Scientist: The target is the phosphocarrier protein NPr from Planctomyces sp. SH-PL14.

Target sequence: MSETMTLNRTVTVVNENGLHMIPCSLMVRLIKDFQGDVRLSNGQHEADCKSMFDLLQLAAAPGTTLSLTVTGEQAEIMAEQISRFFENGFKLES

Starting nanobody, numbered sequentially: QVQLVETGGGLVQPGGSLRLSCTASGFTIKDDWVTWYRQAPGKQRELVAVIGPDGDETNYTDSVRGRFTISRDNTKNMVYLQMNSLKPEDTAVYYCNVGDYDSWGQGTQVTVSS

In silico complex, binder last:
């Protein structure tokens, strides 16, 4: 039986230029086939991570800590992938 | 030299229209997302519109939805913002941005005044 899970994690922007247009576009691509919901919040605004507009409006600077919420089947795998994406400074692993 | 140049601003009456252009030189915008931002006096720069590399992923801030249309012509290395039904609240300097948020040009002034 499949179950929907909700996971909450904290991620930190570690790259020099922050959550700018290139990382946002890569995140949209990373998430686009995920059959669930992915949200980032800076405490004031909440972004749907499938929305380029929402991600750009976060305008997260280097050192910003964001709340990541992932809901769906295989949410743990998706949350791990996003956490590594942040930890690697928005570089996709080869 | 990588540059972005915004043109097409001006003084227009409420209800009028303007078409802004963003021209990139020194690089090709074909595979990049492009944004328009605006900044009114005394306010922070705000996101207005976004368009994806293929031209079919567009979105707008609520206050301009249905009035503004973002488009691109990759063969001319240009992006446009068609602004219809202009209101005094649309008065601002408008900037385009491509692929990197620190690539700001000088912007183009839009003034909507009776």

All structures and binding outcomes here are computed, not measured.

The first variant is T35L+Y101T. The binder's Thr35 rests against target Met21, while Tyr101 has no steady contact. Is the binder predicted to be weaker or stronger?

Colleague: Weaker, so the starting design remains the incumbent. Leu35 reaches target Leu56 as well as Met21, and Thr101 makes no lasting contact. Leucine may crowd the site, but either replacement could be responsible.

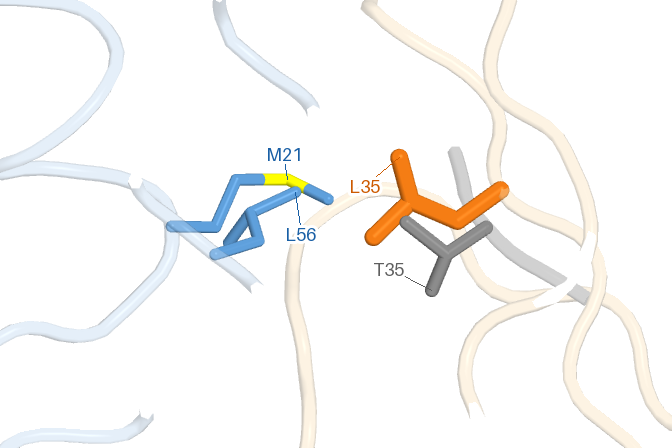
T35L beside target Met21 and Leu56, with the old side chain gray, the new one orange and target residues blue. Here and below, any dashes link polar atoms that lie close in one sampled model; the discussion ignores those that don't recur across predictions.

Scientist: In G52S+E57D, neither original CDR2 residue steadily touches the target. Would you expect this to raise or lower binding?

Colleague: Raise it, most likely, and this becomes the incumbent. Ser52 and Asp57 also stay clear of the target, so contacts don't explain the gain.

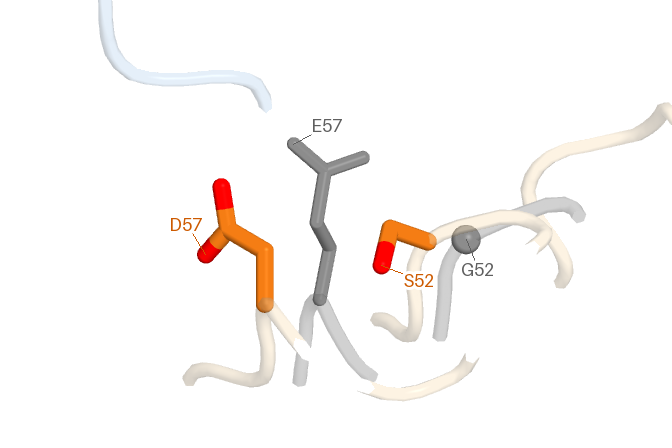
E57D and G52S, with no target residue near enough to draw.

Scientist: The binder's Trp33 lies against target Ser25 and Met52, and Val50 against Phe53. Is predicted binding worse or better with W33P+V50W?

Colleague: Much worse, with no reliable placement on the target. Proline removes a broad aromatic surface, while tryptophan may overfill valine's space. We keep the incumbent.

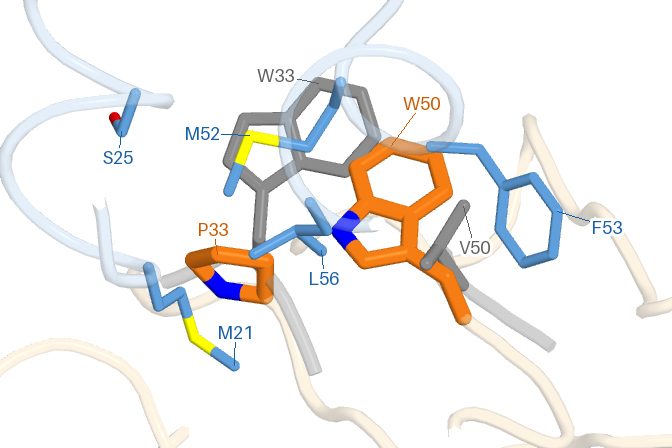
W33P and V50W with target Met21, Ser25, Met52, Phe53 and Leu56.

Scientist: What happens to binding in V34G+N59S? Val34 grazes target Met21, and Asn59 sits against Phe53.

Colleague: It is predicted to go up, and both replacements carry forward. Gly34 loses the contact, while Ser59 keeps Phe53. A smaller side chain may accommodate that ring better, though neither change is isolated.

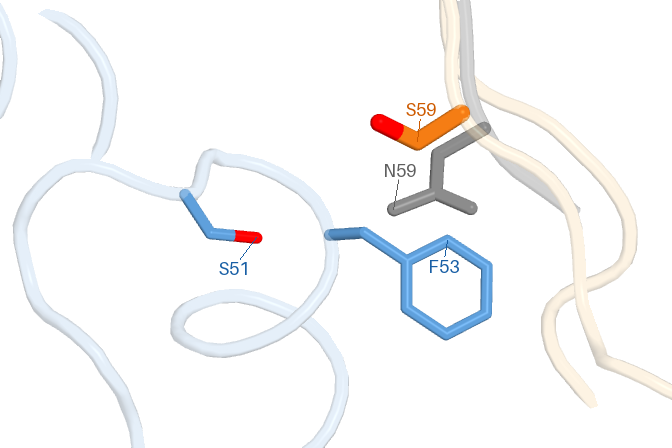
N59S with target Ser51 and Phe53.

Scientist: In CDR3, Asn97 leans on target Met21, and Gly99 brushes Met21 and Ile22. Is binding preserved, improved or reduced following N97H+G99R?

Colleague: Roughly preserved in the prediction, so the incumbent stays. His97 and Arg99 make the same contacts as before, suggesting their extra atoms find little to grip.

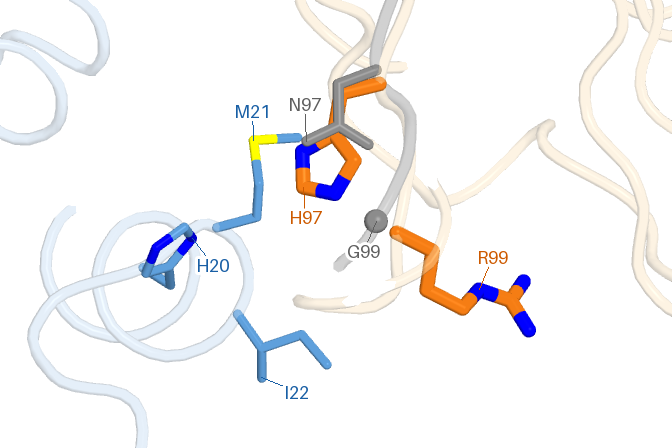
N97H and G99R with target His20, Met21 and Ile22.

Scientist: The incumbent's Trp33 meets target Met21 and Met52, and Ser59 meets Phe53. Will the target be bound less tightly after W33M+S59I?

Colleague: Yes, far less tightly by prediction, and no convincing complex emerges. Flexible methionine may be a poor substitute for a flat ring, or branched isoleucine may crowd Phe53.

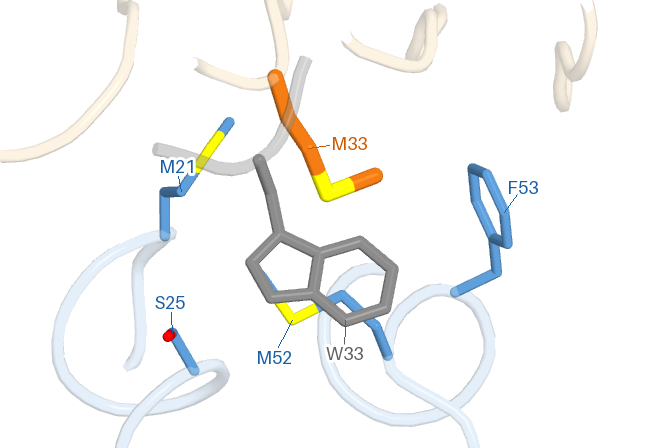
W33M with target Met21, Ser25, Met52 and Phe53.

Scientist: Val98 only skims target Met21, and Tyr101 has no steady partner. Weaker or stronger with V98F+Y101L?

Colleague: Predicted weaker, so both are dropped. Phe98 still only skims Met21, Leu101 gains nothing, and the binder's Ser59 loses target Phe53. That distant loss suggests the binder shifts.

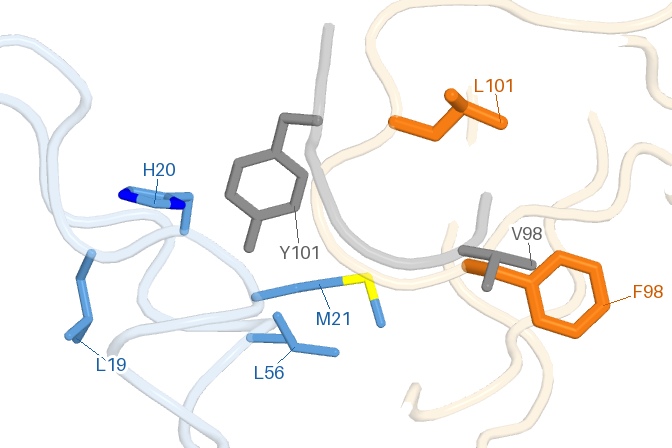
V98F and Y101L with target Leu19, His20, Met21 and Leu56.

Scientist: Val50 adjoins target Phe53, and Asp100 lightly touches His20. Should V50E+D100E raise or lower expected binding?

Colleague: Lower it sharply, most likely, with no dependable binding arrangement. Burying glutamate's charge against a phenyl ring seems costlier than lengthening an acid at the edge. The incumbent stands.

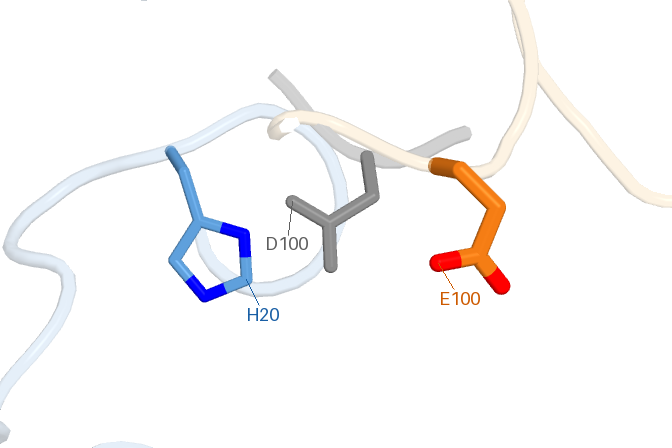
D100E near target His20, with the variant laid onto the earlier design's pose.

Scientist: The binder's Asp32 and Asp102 both lack steady target contacts. Is binding worse or better with D32Y+D102L?

Colleague: Better, as modelled, making this the incumbent. Tyr32 settles against target Ile22, and Leu102 just reaches Asn17. An aromatic ring covering a hydrophobic side chain is a plausible reason, although removing two negative charges could also matter.

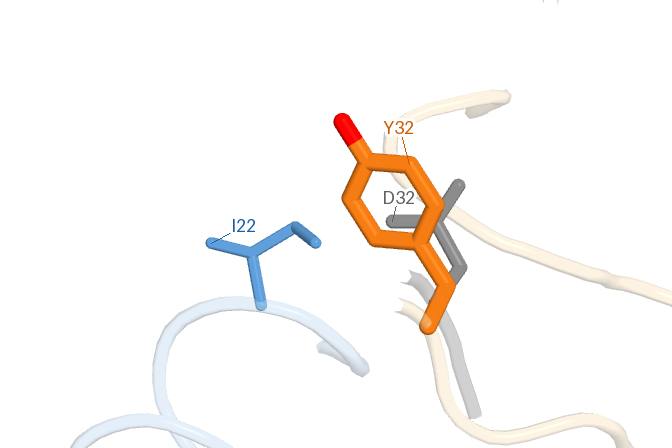
D32Y with target Ile22.

Scientist: Ser59 lies against target Phe53, and Val98 grazes Met21. What happens to binding with S59R+V98N?

Colleague: It likely falls a long way, so neither is kept. Arg59 retains Phe53 and hydrogen-bonds to target Ser51, while Asn98 still grazes Met21. Arginine's bulk and charge, or the loss of hydrophobic valine, may outweigh the new bond.

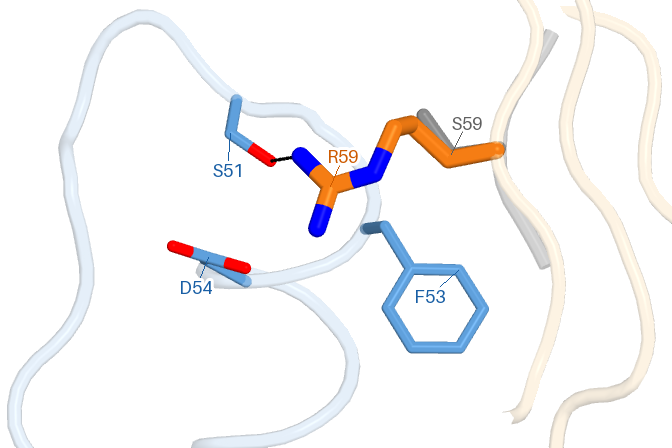
S59R with target Ser51, Phe53 and Asp54.

Scientist: Gly99 brushes target Met21 and Ile22, and Leu102 brushes Asn17. Does G99S+L102V preserve, improve or reduce predicted binding?

Colleague: It about preserves it, leaving the incumbent in place. Ser99 keeps those light contacts, and Val102 loses Asn17. The binder's Asp100 now presses against target His20 and Met21 and hydrogen-bonds to the Met21 backbone, for no net gain.

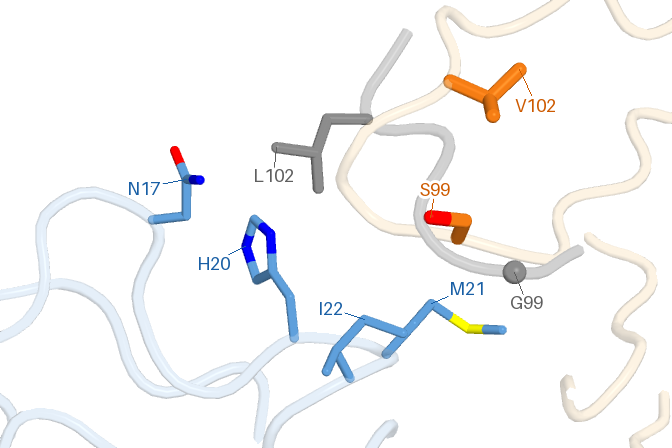
G99S and L102V with target Asn17, His20, Met21 and Ile22.

Scientist: In the incumbent, Asn97 rests on target Met21, while Asp100 has no steady contact. Will N97S+D100S bind less tightly?

Colleague: Yes, the prediction is less tightly, and both are dropped. Ser100 picks up target Ile22, but Ser97 hardly reaches Met21. Serine may be too short to fill position 97.

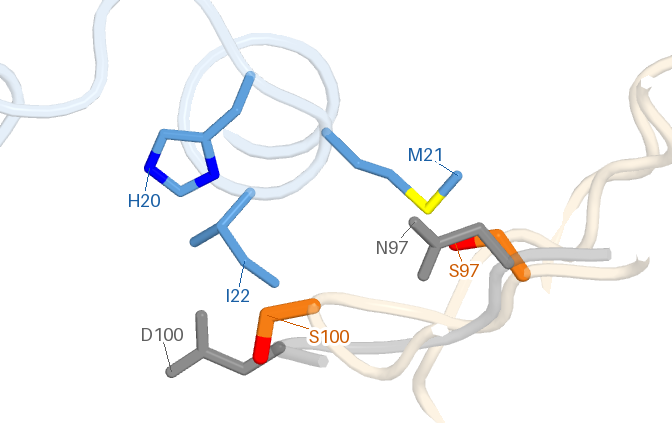
D100S and N97S with target His20, Met21 and Ile22.

Scientist: Thr35 nestles against target Met21, which Val98 only skims. Weaker or stronger with T35D+V98Y?

Colleague: Far weaker in the prediction, without a trustworthy placement. Aspartate would put a charge beside greasy methionine, and tyrosine may be too bulky. The incumbent is unchanged.

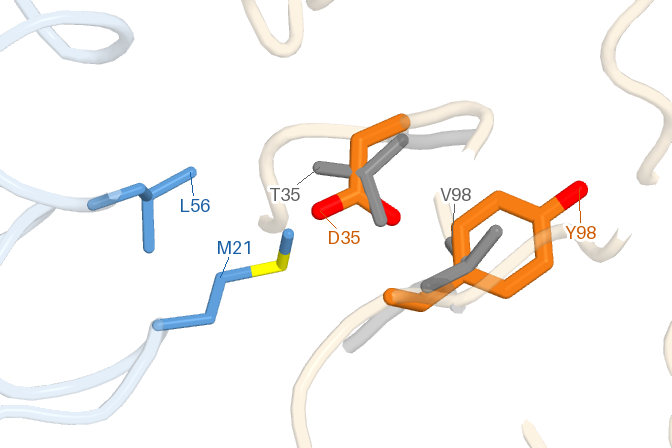
T35D and V98Y with target Met21 and Leu56.

Scientist: Val50 contacts target Phe53, and Gly99 lightly meets Met21 and Ile22. Would V50W+G99R be expected to raise or lower binding?

Colleague: Lower it greatly, most likely, and no credible complex forms. G99R was tolerated alongside N97H, so suspicion falls on Trp50 being too large beside Phe53.

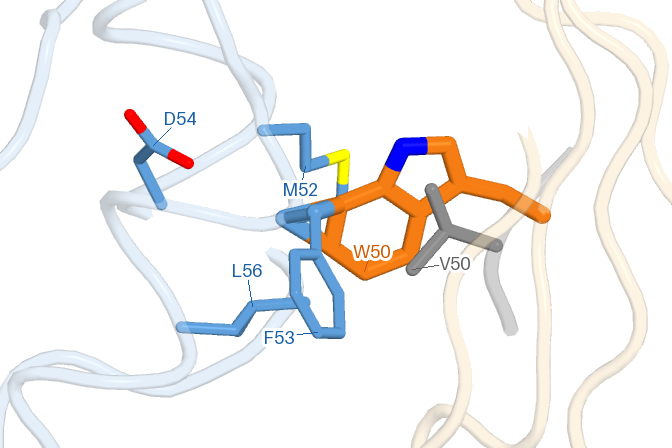
V50W with target Met52, Phe53, Asp54 and Leu56.

Scientist: Tyr32 covers target Ile22, and Thr35 touches Met21. Is predicted binding worse or better with Y32R+T35M?

Colleague: Much worse, so we keep neither. Arg32 loses Ile22, while Met35 spreads across target Met21, Met52 and Leu56. Losing the ring may hurt, and, as with leucine, a longer residue at 35 may crowd the interface.

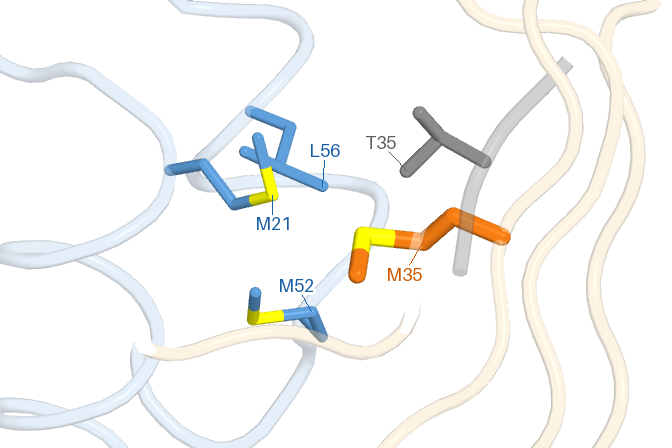
T35M with target Met21, Met52 and Leu56.

Scientist: Ser59 sits against target Phe53, and Asn97 against Met21. What happens to binding with S59G+N97L?

Colleague: It likely stays put, as does the incumbent. Gly59 and Leu97 touch those partners only faintly, while the binder's Trp33 gains contact with Met21, perhaps compensating.

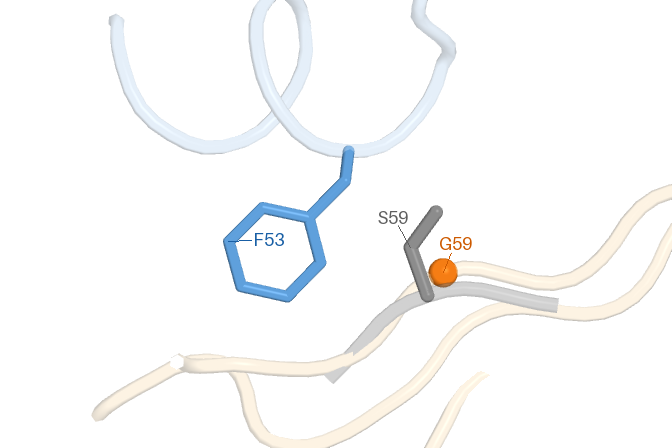
S59G with target Phe53.

Scientist: Val50 meets target Phe53, and Asn97 meets Met21. Is binding preserved, improved or reduced following V50L+N97W?

Colleague: Greatly reduced, according to the prediction. Leu50 contacts target Met52 as well as Phe53, and Trp97 stays on Met21. Both are larger, so overfilling is plausible at either site.

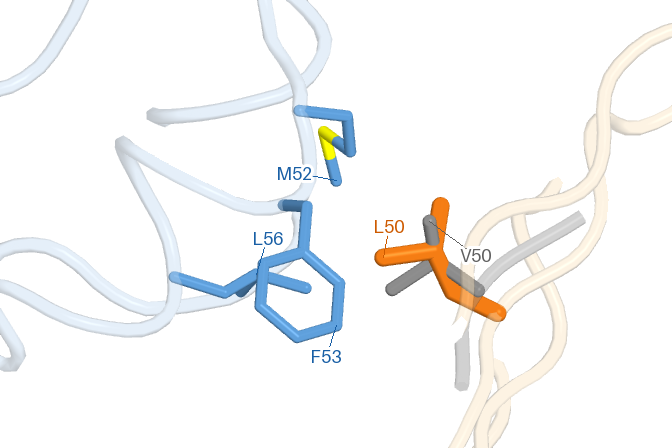
V50L with target Met52, Phe53 and Leu56.

Scientist: Which design is best overall?

Colleague: The incumbent carrying D32Y+V34G+G52S+E57D+N59S+D102L. It is predicted to bind far better than the start, with moderate confidence in its interface.

Final sequence: QVQLVETGGGLVQPGGSLRLSCTASGFTIKDYWGTWYRQAPGKQRELVAVISPDGDDTSYTDSVRGRFTISRDNTKNMVYLQMNSLKPEDTAVYYCNVGDYLSWGQGTQVTVSS

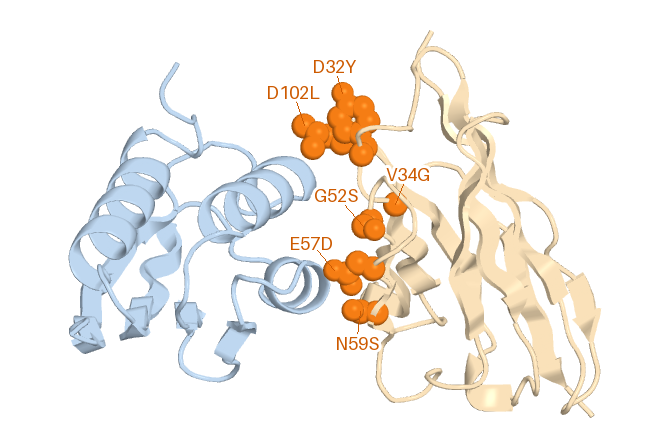
The final complex, with the target pale blue, the binder pale orange and side chains that differ from the start as orange spheres.

Scientist: What does this target want from a binder?

Colleague: The predictions favor a close fit around a hydrophobic, helical patch. The binder's aromatic Tyr32 and Trp33 cover target Ile22 and Met52, respectively. Thr35 and Asn97 meet target Met21. Leu47, Val50, Ser59 and Thr61 surround target Phe53, with Leu47 also reaching Leu56.

They favor keeping both rings, compact uncharged residues at 35 and 50, a small one at 59, a medium one at 97 and valine at 98. Positions 99 and 102 look more forgiving. They disfavor added bulk or charge at 35, 50 and 59, even when it brings extra contacts or a hydrogen bond. Because the replacements came in pairs, each of these preferences remains an inference.